# Fitting a nanobody to the sheet and helix of RaiA

This site on RaiA, a ribosome-associated translation inhibitor from a Gemmatimonadota bacterium, mixes nonpolar and charged surfaces. Exposed valines and an isoleucine lie on a β-sheet among acidic side chains and a histidine, with a proline-bearing loop and an arginine-rich helix nearby. A binder has to cover the nonpolar patch while accommodating charges of both signs.

Target sequence: MRVQFAARRCSVPDSIRERAEELVGALSRFDGRMSSADVVFEEDKRVQKVEVILHIDGASPVVASAEDGEFRVALDRVVDRAARMLRRARSRASDHKAPSVSSRGDLPE

Starting nanobody: QVQLQESGGGLVQAGGSLRLSCAASGSISNIRMMGWYRQAPGKEREFVAGIFKYGFISYADSVKGRFTISRDNDTVYLQMNSLKPEDTAVYYCAALKLLDGGGDEQQYYWGQGTQVTVSS

Here is the predicted structure of the unmutated complex.
């Protein structure tokens, strides 16, 4: 899986980029159709933000975001969140969800 | 809440072009992606194209080089060129928000769908 990085208003140490490539790359184990990921590092004052966009062939992309005072912690958190979203998306994939009138809950949101 | 209003579907001959539009309104300040999905009869809904908060763009392999997604403010467009019969589907505009600004919950909002039919 290809992992691409961007940094907005910050610089990212090589060790963090290497950790990101390893951890984000491993997310492909949740879905073999995952073709690439974009990882965005952003700093706003003392807040370090990490966002991950996972591109999955034939499925909805997964977007996860996390923040912390350190990029390493934010990165670990965003990877954990993305993994949970991927597991949840697999559960919903067995539900043929087309935009239609809801059968029990509310109308499609 | 996000409301999505689509337009631009129709019938076209193979090799032709169509342009879809989707206007977003409501609580649109935290949308992470706007894009297009499609669903052919008897098939699962599939991702077509998306434009993300930071300007990243993604296409399904089946439409690369033929479709172009773009955004002007709160409106997203899909220019569809060199259309093929296999592009026939209902096309849905989608918007993605993160429910808690960064948590592990995300919410998709959907348009009503617009039919695109490509005759051979």
């Amino acid at each position: 899986m290809r992992v691409q990085f961007a940094a907005r208003r910050c610089s990212v140490p090589d060790s963090i980029r290497e950790r990101a490539e390893e951890l984000v790359g491993a997310l492909s184990r949740f879905d073999g159709r995952m073709s690439s990921a974009d990882v965005v590092f952003e700093e706003d004052k003392r807040v370090q933000k990490v966002e991950v966009i996972l591109h999955i062939d034939g499925a909805s992309p997964v977007v996860a975001s996390a923040e912390d005072g350190e990029f390493r912690v934010a990165l670990d958190r965003v990877v954990d969140r993305a993994a949970r979203m991927l597991r949840r998306a697999r559960s919903r994939a067995s539900d043929h969800k087309a935009p239609s009138v809801s059968s029990r809950g509310d109308l499609p949101e | 809440q996000v409301q999505l209003q689509e337009s631009g579907g129709g019938l076209v001959q193979a090799g032709g072009s169509l342009r879809l539009s989707c206007a977003a309104s409501g609580s649109i300040s935290n949308i992470r992606m706007m894009g297009w999905y499609r669903q052919a009869p008897g098939k699962e809904r599939e991702f077509v194209a998306g434009i993300f908060k930071y300007g990243f763009i993604s296409y399904a392999d089946s439409v690369k080089g033929r479709f172009t997604i773009s955004r002007d403010n709160d409106t997203v467009y899909l220019q569809m060129n060199s259309l093929k019969p296999e592009d026939t589907a209902v096309y849905y505009c989608a918007a993605l928000k993160l429910l808690d600004g960064g948590g592990d919950e995300q919410q998709y909002y959907w348009g009503q769908g617009t039919q695109v039919t490509v005759s051979s």

Numbering is sequential along each chain and follows no antibody scheme. All structures and binding outcomes came from computation rather than experiment. Each trial modified the best nanobody so far, called the reference.

## Trial 1: I57T

I57, in CDR2, had no stable contact with the target. Threonine ranked higher, and the variant became the reference. T57 only grazed target H55, so contacts offered little explanation for the gain.

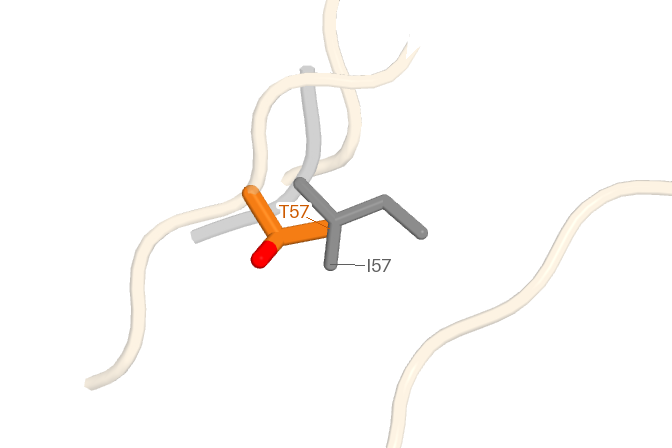
I57T, with the old side chain gray and the new one orange; target residues, blue in other close-ups, are too distant to appear. Here and below, any dashes link polar atoms that lie close in one sampled model; a bond that most other predictions lack is treated as absent in the text.

## Trial 2: R32Y

In CDR1, R32 formed a salt bridge with target E51. Predicted affinity fell with tyrosine, and arginine stayed. Y32 hydrogen-bonded to E51 and lay against it, but the nanobody shifted, losing framework contacts with target S60 and P61. A neutral hydrogen bond probably could not replace the charge pair.

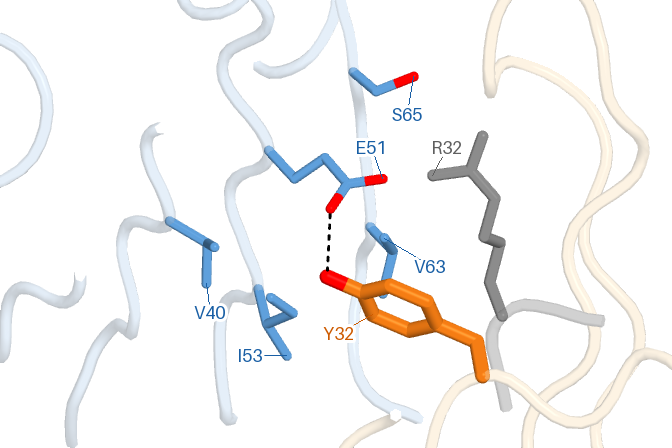
R32Y among target V40, E51, I53, V63 and S65.

## Trial 3: F56Y

F56 of CDR2 rested on target D38, V40 and I53. Adding a hydroxyl brought a predicted loss, and the substitution was dropped. In a shifted pose, Y56 hydrogen-bonded to target D38 and reached A6 but left I53. The longer side chain may have been hard to accommodate.

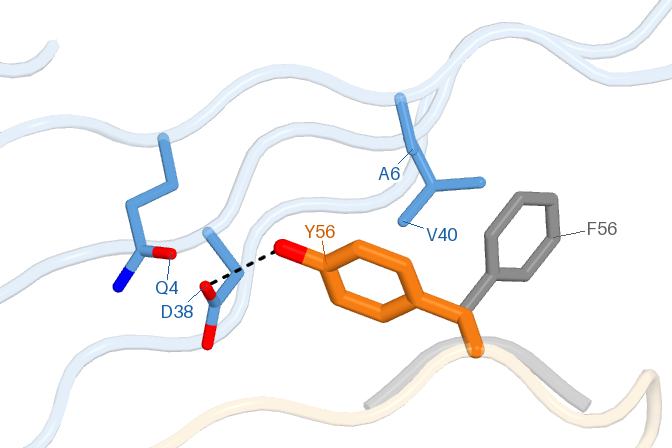
F56Y near target Q4, A6, D38 and V40, with the old binder overlaid on the new pose.

## Trial 4: F52Y

The ring of F52, also in CDR2, spanned target I53, H55, P61 and V63. Tyrosine came out behind in the prediction and was not kept. The binder moved, and Y52 retained only I53 of those partners while hydrogen-bonding to target D38. Satisfying the hydroxyl plausibly drew the ring off its largely nonpolar seat.

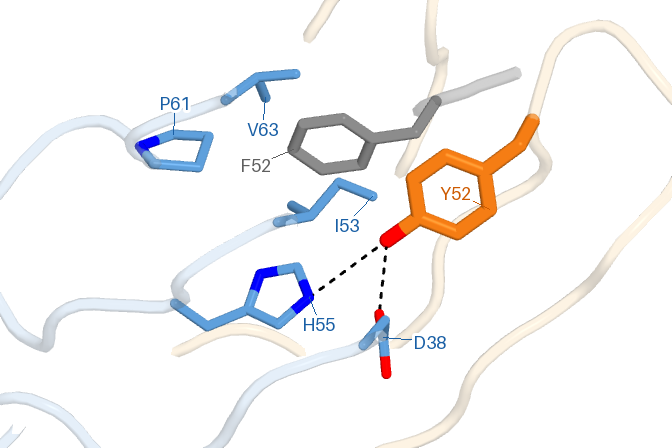
F52Y with target D38, I53, H55, P61 and V63.

## Trial 5: G103P

G103, in CDR3, brushed R81 and M85 on the target helix. Proline left the ranking about level, so the reference stood. P103 had no lasting contact, and its neighbours lost their contacts with target R81 and M85. Those interactions may have mattered little, or a stiffer loop may have offset their loss.

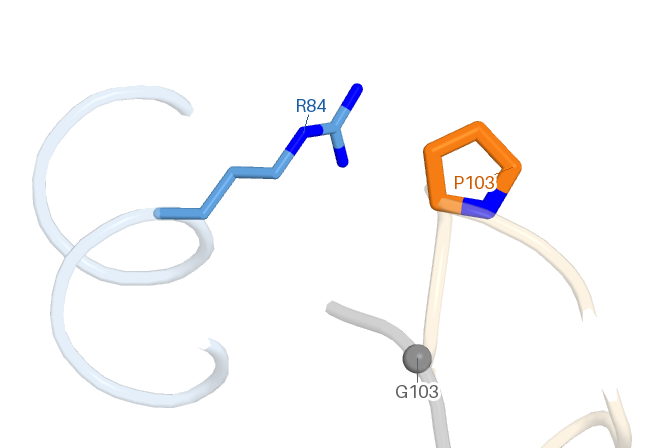
G103P near target R84, with the old binder overlaid on the new pose.

## Trial 6: S58D and D104E

S58 of CDR2 lay against target H55 and hydrogen-bonded to it, while D104 of CDR3 touched target R81 and M85 and formed a salt bridge with R88. Together the substitutions were predicted to diminish binding, and neither was kept. D58 preserved the histidine contacts, whereas E104 moved its salt bridge to target R84 and left M85. Either change could have been responsible.

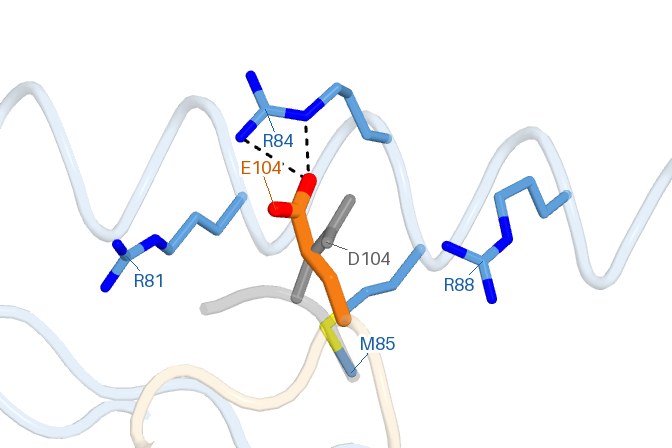
D104E beside target R81, R84, M85 and R88.

## Trial 7: F52R

Arginine replaced the phenylalanine covering target I53, H55, P61 and V63. The variant ranked lower and was set aside. In an altered pose, R52 lay along target D38, V40 and I53. As with tyrosine, a more polar side chain gave up P61 and V63, suggesting that this spot suits a nonpolar ring.

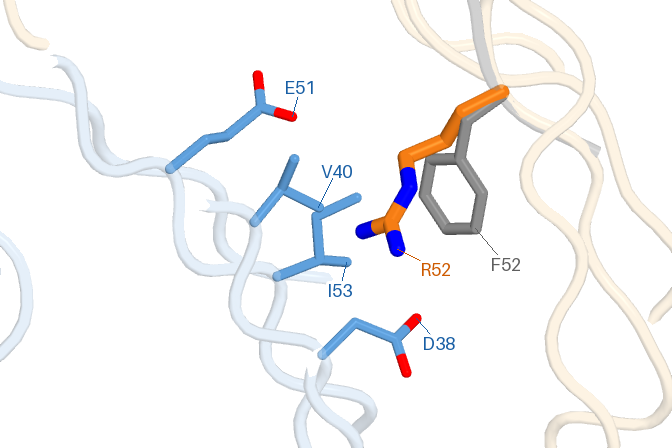
F52R with target D38, V40, E51 and I53, the old binder superimposed on the new pose.

## Trial 8: Y108L

In the reference, Y108 of CDR3 leaned on L107 and P108 in the target's tail. With leucine, predicted affinity fell, so tyrosine remained. L108 contacted target S60 and P61 instead, and as the pose changed, binder F47 and F52 lost P61. Leucine may have competed with them for that loop.

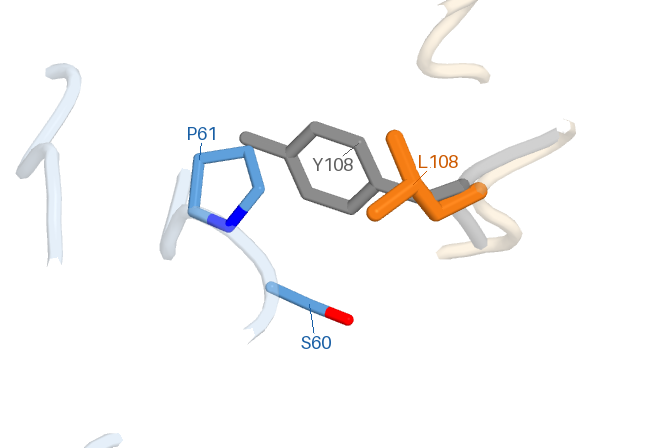
Y108L near target S60 and P61, the old binder superimposed on the new pose.

## Trial 9: S58Q

Glutamine took the place of the serine that hydrogen-bonded to target H55. The result was a predicted loss, leaving the reference unchanged. Q58 made the same kinds of contact with H55, but the binder shifted, probably to make room for the longer side chain.

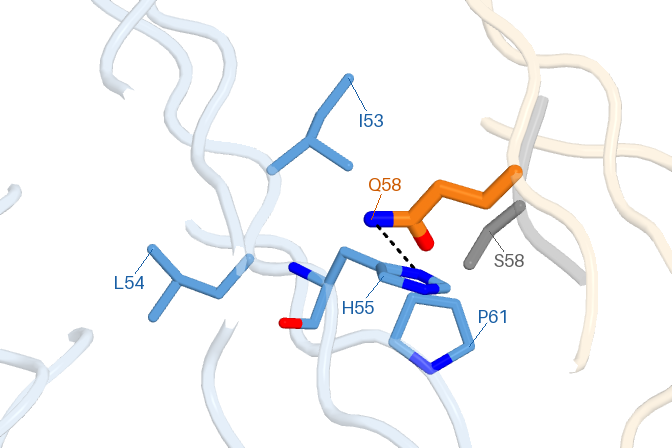
S58Q beside target I53, L54, H55 and P61.

## Trial 10: S58T

This substitution added a methyl group to the same serine facing target H55. Predicted affinity fell sharply, and serine was retained. T58 hydrogen-bonded to target D38 instead, and the displaced binder lost contacts with target S60 and P61. A branch so near the backbone likely did not fit against the histidine.

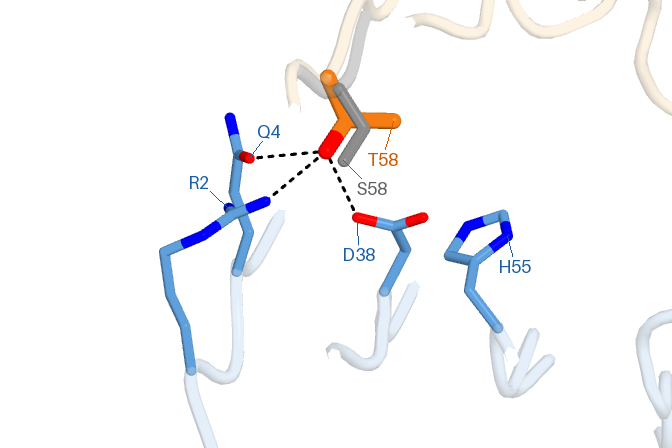
S58T with target R2, Q4, D38 and H55, the old binder overlaid on the new pose.

## Trial 11: D100G

D100 sat in CDR3 without a regular partner on the target. Glycine came out ahead in the prediction and entered the reference. G100 had no partner either, so contacts did not explain the result; greater backbone freedom is one possibility.

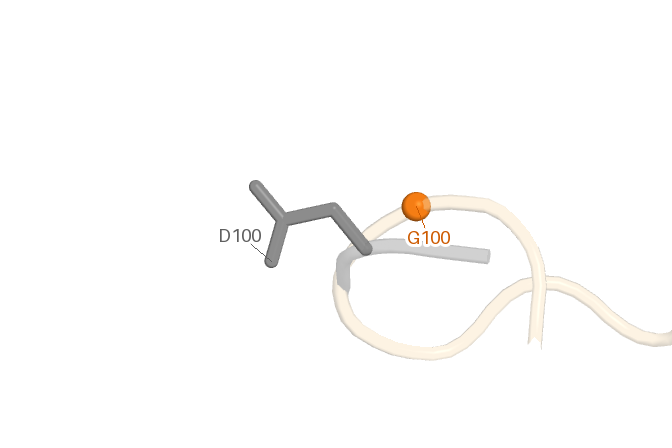
D100G, with no target residue near enough to draw.

## Trial 12: L99V and G101D

Neither L99 nor G101, both in CDR3, touched the target consistently. The pair was predicted to boost binding, and both were carried forward. V99 stayed clear, and D101 only skimmed target R81. Binder L98 gained contact with target S65, while binder D104 lost its contact with target M85 and its salt bridge to R88. Negative charge near the basic helix may have helped, but neither substitution was tested alone.

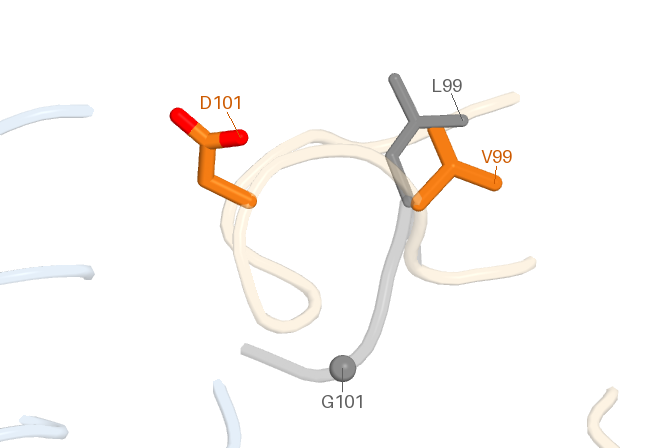
L99V and G101D, with the old binder overlaid on the new pose and no target residue within drawing range.

## Trial 13: F56W

Tryptophan enlarged the ring that sat on target D38, V40 and I53. It came out far behind in the prediction and was discarded. W56 kept target V40 but exchanged D38 and I53 for F5 and A6, and the framework's contacts rearranged as the binder moved. As with tyrosine, extra bulk was the likely problem.

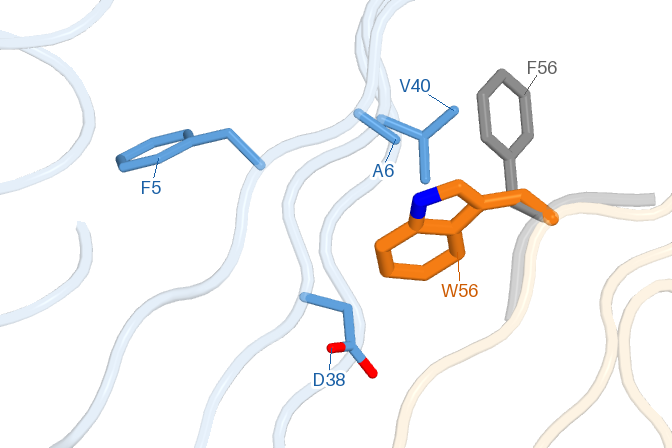
F56W near target F5, A6, D38 and V40, the old binder superimposed on the new pose.

## Trial 14: F56I

The same phenylalanine, over target D38, V40 and I53, became a branched aliphatic residue. Predicted affinity rose, giving a new reference. I56 held target D38 and I53; binder K53 gained a salt bridge to target E42, while binder Y54 lost contact with target E51. A smaller side chain may have let CDR2 settle more comfortably on the sheet.

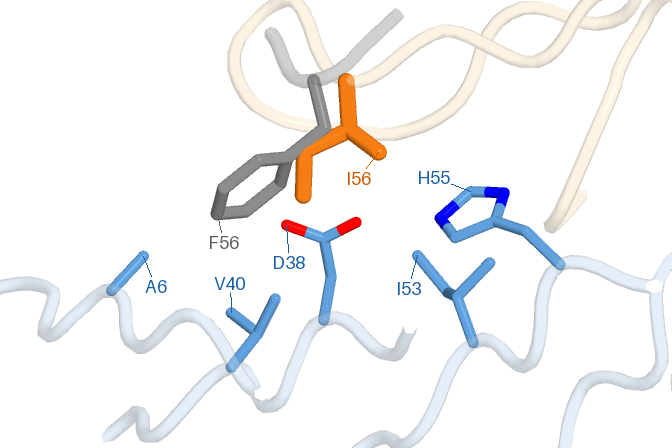
F56I among target A6, D38, V40, I53 and H55.

## Trial 15: S58D and L98F

S58 hydrogen-bonded to target H55, and L98 of CDR3 covered target V63 and A64. Changing both produced a large predicted loss, and neither was adopted. D58 kept H55 and F98 extended to target S65, but binder R32 lost its hydrogen bond to that serine. Crowding by the ring was possible, although S58D had now appeared in two losing pairs and could have contributed.

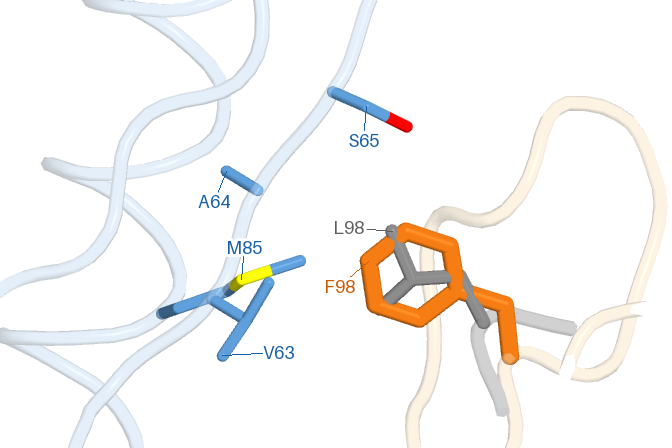
L98F beside target V63, A64, S65 and M85.

## Trial 16: Q107Y

Q107 of CDR3 made glancing contact with R104 and G105 in the target's tail. Predicted affinity hardly moved with tyrosine, so glutamine stayed. Y107 hydrogen-bonded to the backbone of target D106 and L107 and rested against L107 and P108. The tail may be too mobile to reward extra contacts.

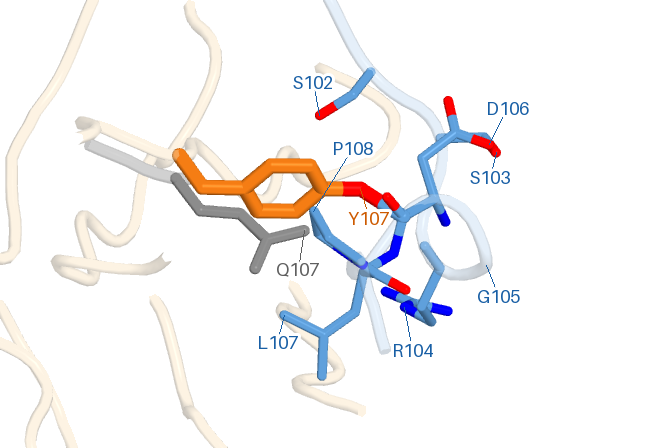
Q107Y along the target segment from S102 to P108.

## Trial 17: E105N

E105, in CDR3, lay just within reach of target M85 and R88. Asparagine ranked about the same and was not carried forward. N105 hydrogen-bonded to target R88, and binder D104 gained a salt bridge to target R81. These may have merely balanced the removal of an acid near the helix.

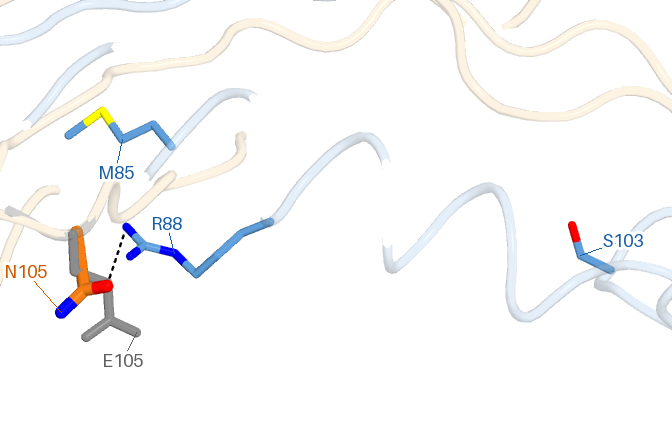
E105N with target M85, R88 and S103.

## Trial 18: Y54T

Y54 of CDR2 lay across target R8, V40 and E42 and hydrogen-bonded to E42. Threonine was predicted to diminish binding, and the reference held. T54 reached only V40, and the salt bridge between binder K53 and target E42 disappeared. Threonine was probably too short to span these strands.

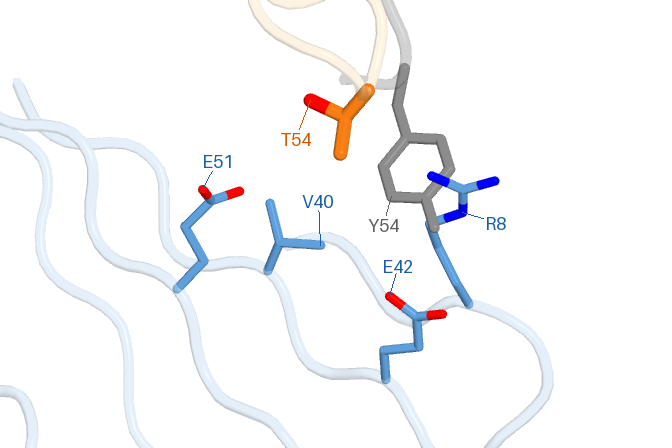
Y54T near target R8, V40, E42 and E51.

## The final design and what the target favors

The best design came from trial 14, carried F56I, I57T, L99V, D100G and G101D, and ranked far higher than the start, with a confidently predicted interface.

Final sequence: QVQLQESGGGLVQAGGSLRLSCAASGSISNIRMMGWYRQAPGKEREFVAGIFKYGITSYADSVKGRFTISRDNDTVYLQMNSLKPEDTAVYYCAALKLVGDGGDEQQYYWGQGTQVTVSS

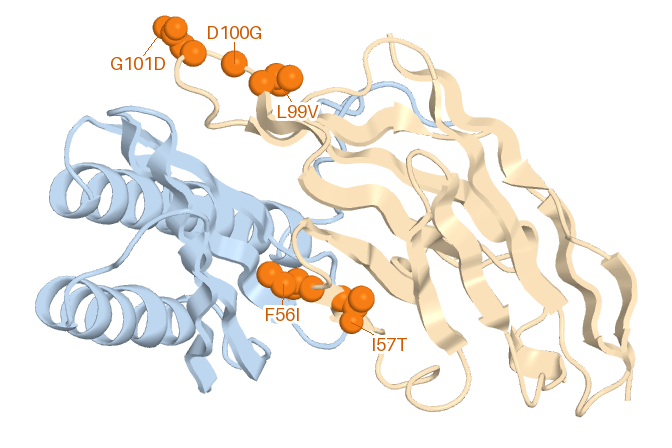
The final complex, with the target pale blue, the binder pale orange and side chains that differ from the start as orange spheres.

The predictions favor a closely fitted CDR2 on the sheet. That means a nonpolar ring at binder position 52 over target I53, P61 and V63, a tyrosine at 54 reaching target R8 and E42, a compact hydrophobic residue at 56, and a small, unbranched serine at 58 against target H55. They also favor keeping binder R32 paired with target E51, and tyrosine over leucine at binder position 108. Binder L96 and L98 covered target V63, and framework Y37 and F47 held the target's S60–P61 loop, though none of these was tested alone.

The changes to avoid, by these predictions, are larger rings at 56, polar groups at 52, added length or branching at 58, and shortening at 54. Every substitution that shifted the pose ranked lower, often despite a new hydrogen bond. Binder positions 57 and 99–101 offered predicted gains with little direct contact, whereas extra bonds to the target's tail or helix from positions 107 and 105 brought no clear benefit.